# Fitting a minibinder to dihydroneopterin aldolase

A tyrosine on a β-strand offers a binder both an aromatic ring to lean against and a backbone to hydrogen-bond with. It belongs to our target, 7,8-dihydroneopterin aldolase from a Bacteroidota bacterium, and we approach it with a 71-residue minibinder. Every structure and every effect on binding here is computed, not measured.

Target sequence: MGKRIMQVKLEQVNFYAYHGLYPAEAKIGGQFLVDLTVAYSIQDEITTSINSLLTSVDYVSLYTIVKERMSIPTALLETVVMDIVASIRSSFPQVNLIEIKLTKIQPPIPGMQGNTAVQFRWEV

Starting binder: GRVFSREEKLKLRRLFLEAIERVWRRLQRKGIDYLSEEAQDFIAEELLKAGNDEEYLEEIIEEAVEMMENV

In silico complex, binder last:
Amino acid sequence: MGKRIMQVKLEQVNFYAYHGLYPAEAKIGGQFLVDLTVAYSIQDEITTSINSLLTSVDYVSLYTIVKERMSIPTALLETVVMDIVASIRSSFPQVNLIEIKLTKIQPPIPGMQGNTAVQFRWEV
Amino acid sequence: GRVFSREEKLKLRRLFLEAIERVWRRLQRKGIDYLSEEAQDFIAEELLKAGNDEEYLEEIIEEAVEMMENV
Repeated sequence: MGKRIMQVKLEQVNFYAYHGLYPAEAKIGGQFLVDLTVAYSIQDEITTSINSLLTSVDYVSLYTIVKERMSIPTALLETVVMDIVASIRSSFPQVNLIEIKLTKIQPPIPGMQGNTAVQFRWEV
Repeated sequence: GRVFSREEKLKLRRLFLEAIERVWRRLQRKGIDYLSEEAQDFIAEELLKAGNDEEYLEEIIEEAVEMMENV
């Protein structure tokens, strides 16, 4: 007895945004990457191909939700990812798994070379 | 309000990161192991005023180091 699960992903989507705790970050901005996975179950009584927008999750809708939230300067990246998850849950109630990673590329931390990230997972 | 192109934003960010690193290295040679939020904000403000003109970078760095010495 197999389960049918659909995953829809955004991978390494680039944003320039103004998130951060420090006033300097809010003024200069930074480069961010978003990785998003959304999953839902395919019902067995629906044995045909997917042909209804009401039963699927499309990449454009996911990108639009992420883009709109990334455009709002926010101090904590944790807040940003949790808000995105809430918006996806509201728009796509059939979803049973959401995982998002928000990476800040080369943050202005004195002495540090590299990236920082937050990752948030929600599942039923 | 001011509108920045993507290329202008990336250059300003590159200059900001360079300024932070160069200020940090000078502070370390002076035995200072902290870069204040105020000094970082000063660097950001001055870079925004200069736009993408790199000739002011050294002066901005020198003044930021001086701010840290006057704490």

The binder's first helix runs from that tyrosine, target Y16, to a target loop carrying P108 and P110. Its second helix faces target Y22 and the short helix holding A24, K27 and I28. Each variant is made from the best design so far, the template, and compared with it.

## Around the target's tyrosines and short helix

What happens with E37→M, near the start of the binder's second helix?

Prediction: Computed affinity is essentially unchanged, and the template stays. Methionine lies against target Y22 and P23 just as glutamate does, which suggests that this contact needs no charge.

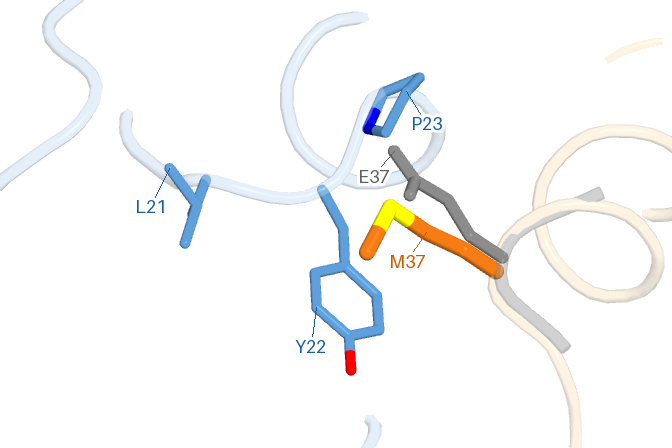
E37→M beside target L21, Y22 and P23, with the old side chain gray, the new one orange and target residues blue. Only one of the repeated predictions is pictured each time, with dashes for its possible hydrogen bonds; only those that persist from model to model count as bonds in the text.

How does the first helix take L12→M + L17→Y?

Prediction: Modelled affinity falls sharply, so neither is kept. M12 reaches target I28, which leucine only grazes. Y17 keeps leucine's contacts with target Q106 and P108, adding hydrogen bonds to Q113 and the M112 backbone. Binder R13, however, loses its bond to the target G29 backbone. The larger ring may disturb how the helix sits, but the two replacements cannot be separated.

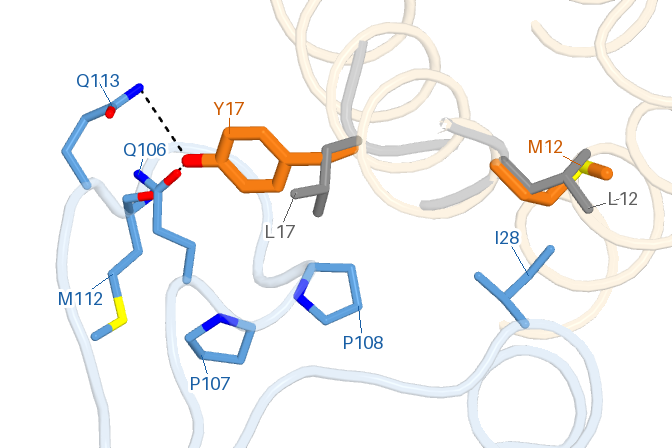
L12→M + L17→Y with target I28, Q106, P108, M112 and Q113.

What about a ring elsewhere on that helix, L10→F?

Prediction: The replacement is computed to be neutral, and leucine stays. Both side chains rest on target Y16 and Q31, so the ring finds no new partner.

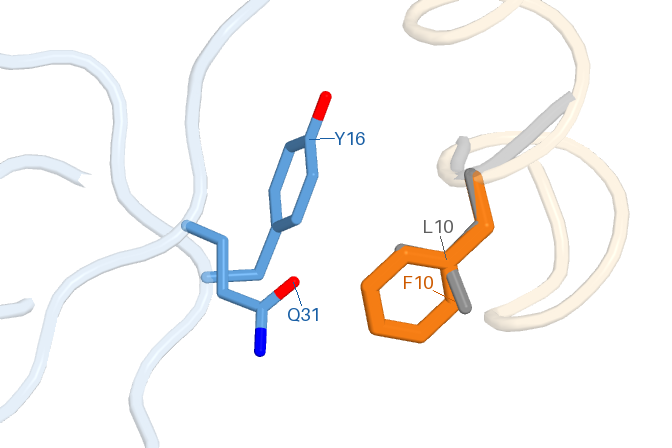
L10→F beside target Y16 and Q31.

One turn earlier, what does R6→N do?

Prediction: Expected affinity holds about level, and the template is unchanged. Arginine only brushes target N14 and Y16, and asparagine makes no lasting contact, so there seems little to lose.

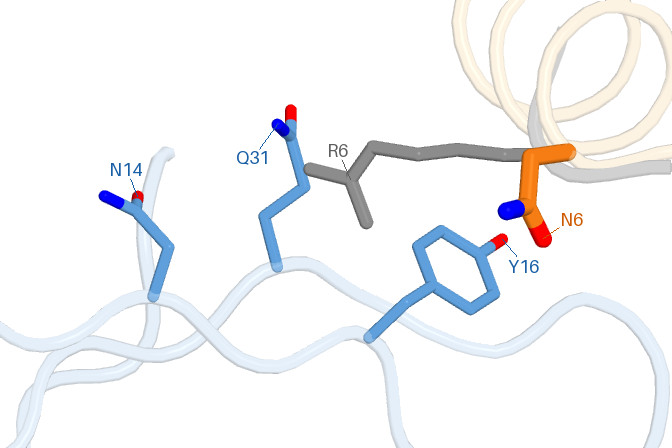
R6→N near target N14, Y16 and Q31.

Across on the second helix, how does D41→I + L48→M fare?

Prediction: The pair is computed to be unfavorable and is dropped. Binder D41 forms a salt bridge with target K27, whereas isoleucine touches P23 instead. M48 keeps leucine's contact with target K27 and adds I28. The lost charge pair is a plausible cause, though it is not isolated.

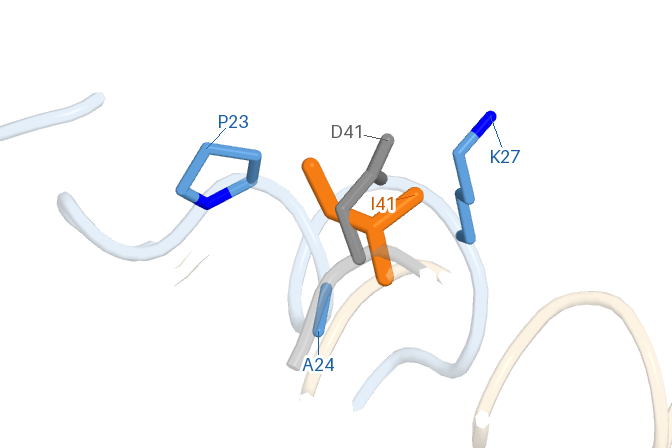
D41→I with target P23, A24 and K27.

## Between the strand and the proline loop

Binder R13 touches target Y16, I28 and G30, and hydrogen-bonds to the backbone of G29, I105 and Q106. What follows from R13→N?

Prediction: Computed affinity increases, and this becomes the template. Asparagine retains only the Y16 contact and the G29 bond. A tally of contacts would not explain the gain. Perhaps a short amide satisfies that backbone without the cost of confining a long, flexible, charged side chain.

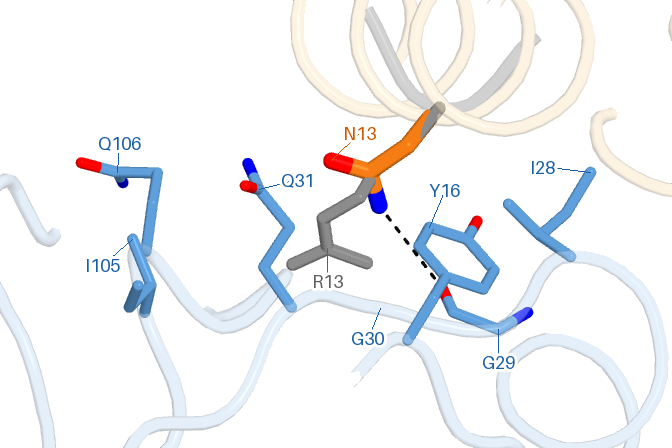
R13→N among target Y16, I28, G29, G30, I105 and Q106.

Suppose the second helix receives D41→Y + A44→W. What then?

Prediction: This is expected to be a much weaker binder and is discarded. Y41 gives up the salt bridge to target K27 and finds no stable partner. Binder A44 nestles against target A24 and I28, while tryptophan touches only A24. The whole binder shifts, losing contacts from its L35, E37 and E45, possibly to make room for the added bulk.

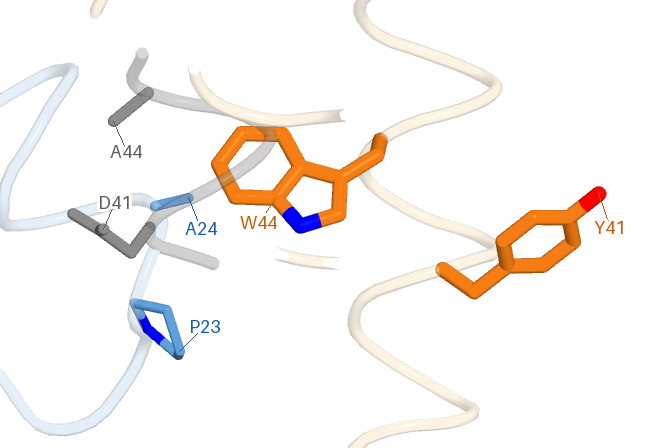
D41→Y + A44→W near target P23 and A24, with the old binder laid onto the new pose.

Where does R6→L + Q40→M take us?

Prediction: The pair is expected to help, and both enter the template. In the outgoing template, binder R6 hydrogen-bonds to target N14; leucine lies against Y16 instead. Binder Q40 only skims the surface, whereas methionine settles against target Y22 and P108. Each covers ring surface with a nonpolar side chain, so either could supply the gain.

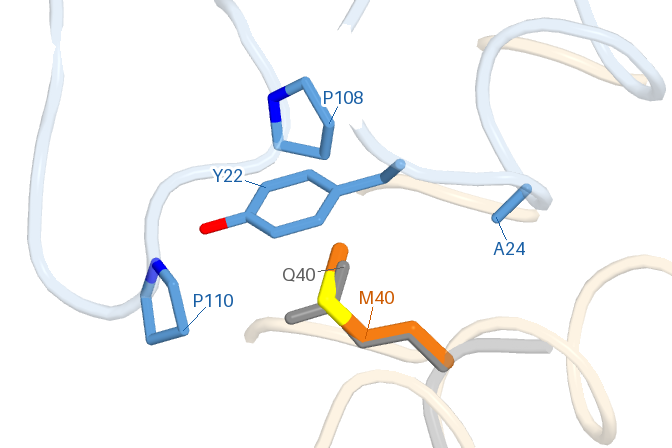
Q40→M with target Y22, A24, P108 and P110.

And methionine on the first helix, N13→M?

Prediction: Modelled affinity decreases, so asparagine remains. Methionine touches target Y16, G30 and Q31, but its side chain cannot donate the hydrogen bond to G29. This fits a preference for something short and polar beside the target backbone.

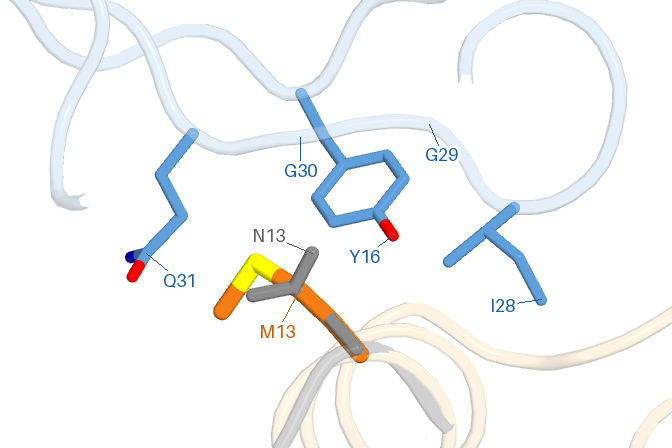
N13→M beside target Y16, G29, G30 and Q31.

What should we expect from N13→R + W24→Y + L48→F?

Prediction: The combination is expected to hurt and is set aside. Arginine bonds to target Q31 and the I105 and Q106 backbone but misses G29, and binder K9 loses its backbone bond to target Y16. Y24 preserves tryptophan's contacts with target P110 and G111. F48 scarcely reaches target K27, where leucine meets both K27 and I28. The result agrees with the earlier comparison at position 13, although any of these replacements may contribute.

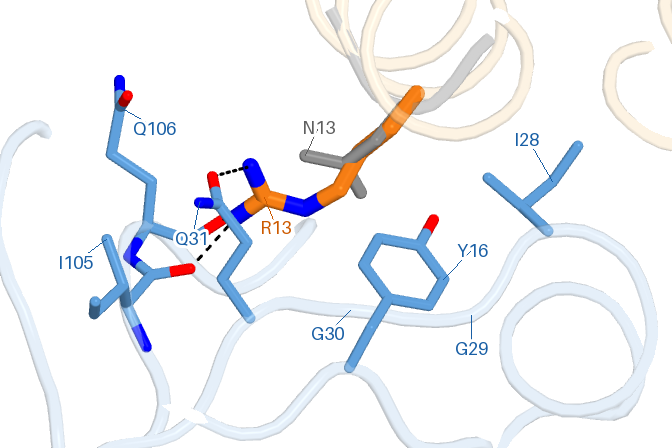
N13→R among target Y16, G29, Q31, I105 and Q106.

## The binder's loops and the start of its second helix

What is the effect of L35→V + E37→P + N52→G?

Prediction: Computed affinity rises, and all three join the template. Valine still touches target P110, proline still touches target Y22, and position 52 has no settled contact either way. Elsewhere, binder E21 gains a hydrogen bond to the target G111 backbone. Proline often suits the start of a helix and glycine a turn, so backbone shape may matter, but the contacts cannot assign credit.

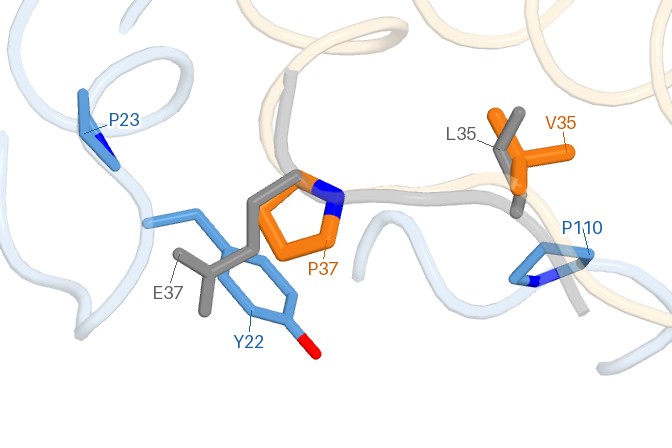
L35→V + E37→P with target Y22, P23 and P110.

## Along the faces of both helices

How does the complex respond to K9→F + A44→V?

Prediction: The pair is computed to be strongly unfavorable, and the template stands. The variant cannot be placed reliably on the target, so we have only the old contacts to read. Binder K9 lies along target Y16 and makes a backbone hydrogen bond with it, while A44 sits against target A24 and I28. Disturbing either spot could be responsible.

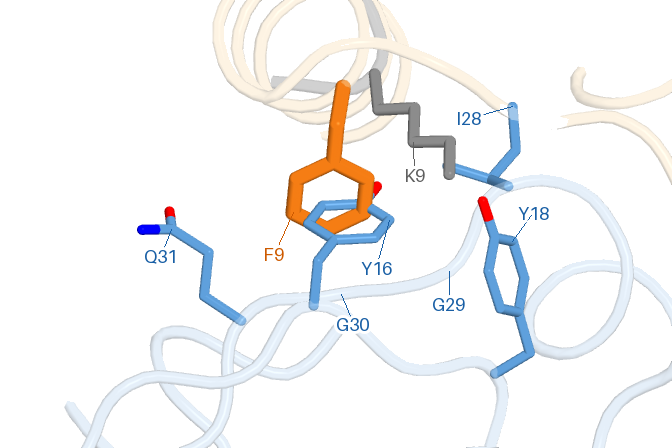
K9→F near target Y16 and Y18, with the variant laid onto the earlier design's pose.

What do you make of F16→W + M40→Q + E45→R?

Prediction: Expected affinity hardly moves, and none is adopted. Binder W16 covers target A24, I28 and P108 as phenylalanine does. Q40 keeps target Y22 and trades a P110 contact for a bond to the P108 backbone. R45 still touches target K27 but loses the salt bridge. These effects may be small, or they may cancel.

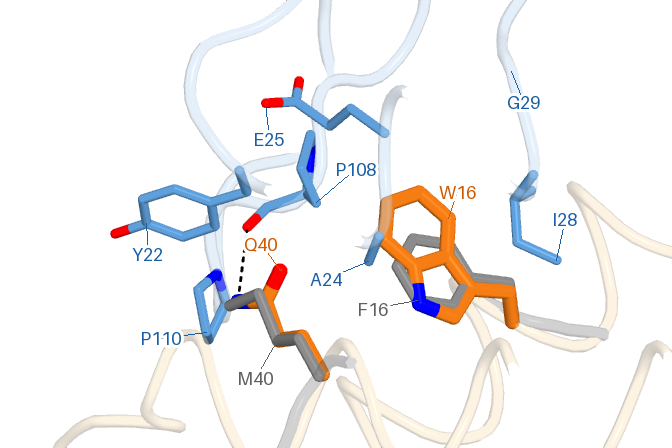
F16→W + M40→Q with target Y22, A24, I28, P108 and P110.

How about K9→V + W24→V + L48→Y?

Prediction: Modelled affinity falls steeply, and we keep the template. The original side chains meet target Y16, the P110–G111 segment and the K27–I28 pair, respectively. No trustworthy binding arrangement emerges for the variant. Valine offers less surface and suits helices poorly, but the cause remains uncertain.

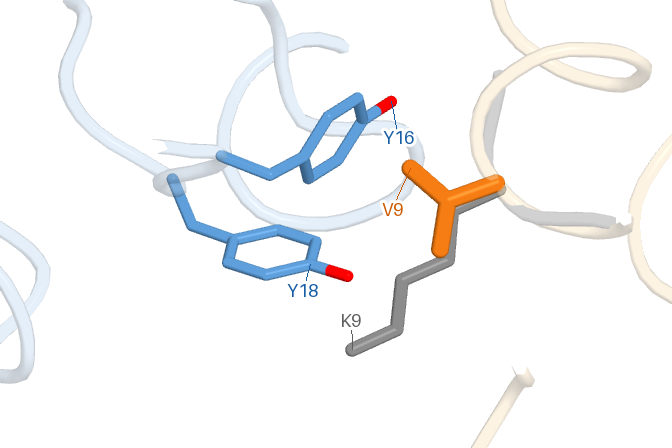
K9→V near target Y16 and Y18, with the variant superimposed on the earlier design's pose.

What comes of F16→H + L48→F?

Prediction: This is expected to be a far weaker binder and is not carried forward. Its position on the target is again unclear. In the template, binder F16 spans the nonpolar patch of target A24, I28 and P108, with L48 nearby on K27 and I28. The more polar histidine may suit that patch poorly, though F48 could share the blame.

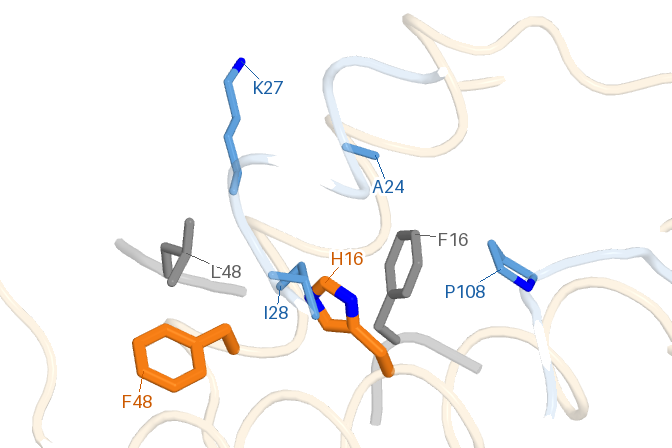
F16→H + L48→F near target A24, K27, I28 and P108, with the variant laid onto the earlier design's pose.

Which way does L10→Y + W24→Y + A44→W go?

Prediction: Computed affinity decreases greatly, leaving the template in place. Y10 adds a hydrogen bond to target N14, and Y24 keeps tryptophan's partners. W44 touches target I28 but no longer A24. Despite new hydrogen bonds elsewhere, binder F16 leaves target P108, M40 leaves Y22, and E21 loses its G111 bond. Bulk at position 44 may be levering these contacts apart.

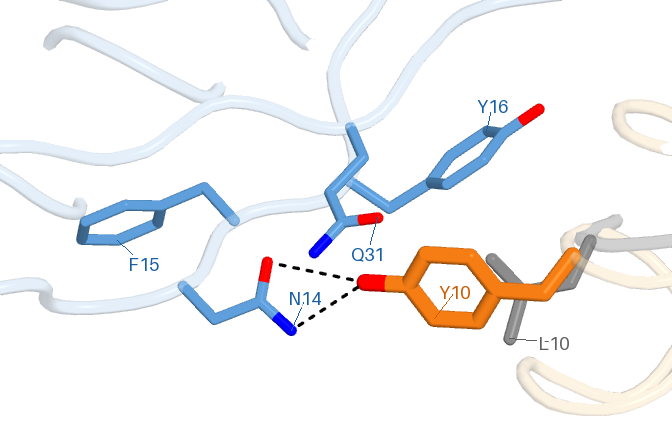
L10→Y with target N14, F15, Y16 and Q31.

What does A44→F do by itself?

Prediction: It is computed to be highly unfavorable, and alanine stays. Phenylalanine keeps target A24 and I28 and even adds K27. Yet binder K9 loses its backbone bond to target Y16, N13 loses contact with that tyrosine, and E45 no longer lies against target K27. Here the effect belongs to one replacement, and the likely explanation is that a large side chain acts as a wedge where the helices meet closely.

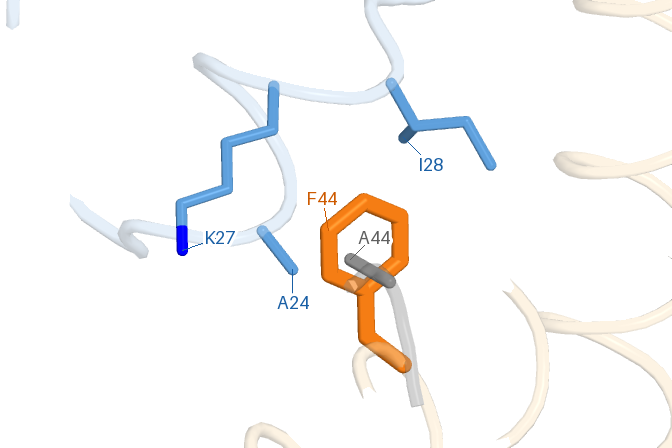
A44→F against target A24, K27 and I28.

## The whole interface

The best design carries R6→L + R13→N + L35→V + E37→P + Q40→M + N52→G. It is expected to be a much stronger binder than the start, and its interface is modelled with confidence.

Final binder: GRVFSLEEKLKLNRLFLEAIERVWRRLQRKGIDYVSPEAMDFIAEELLKAGGDEEYLEEIIEEAVEMMENV

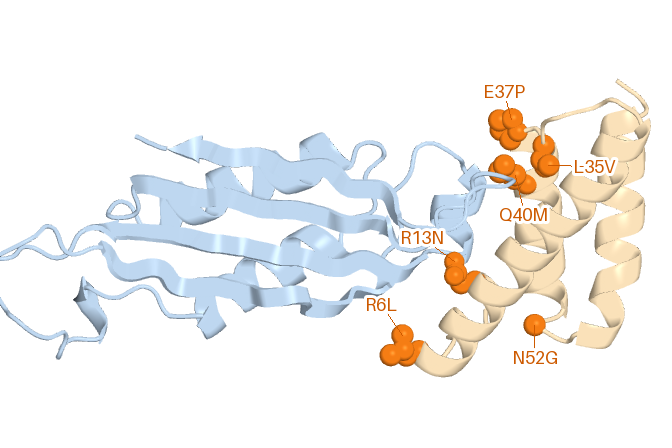
The final complex, with the target pale blue, the binder pale orange and side chains that differ from the start as orange spheres.

So what does this target want? Around its Y16, the predictions favor a short hydrogen-bonding side chain at binder position 13, with asparagine preferred to arginine or methionine. Binder L6, K9 and L10 surround the tyrosine, and position 10 also accepts phenylalanine.

Over target A24, I28 and P108, they favor a large nonpolar ring at binder position 16. Binder L17, I20, W24, V35 and M40 cover the proline loop, E21 bonds to its backbone, and P37 and M40 meet target Y22. Beside target K27, the favored design keeps acidic D41 and E45 along with L48, although evidence for these comes only from combined replacements.

Above all, the predictions favor keeping alanine at binder position 44. Avoid bulk there, and be wary of any new contact that comes at the expense of the backbone hydrogen bonds at target Y16 and G29.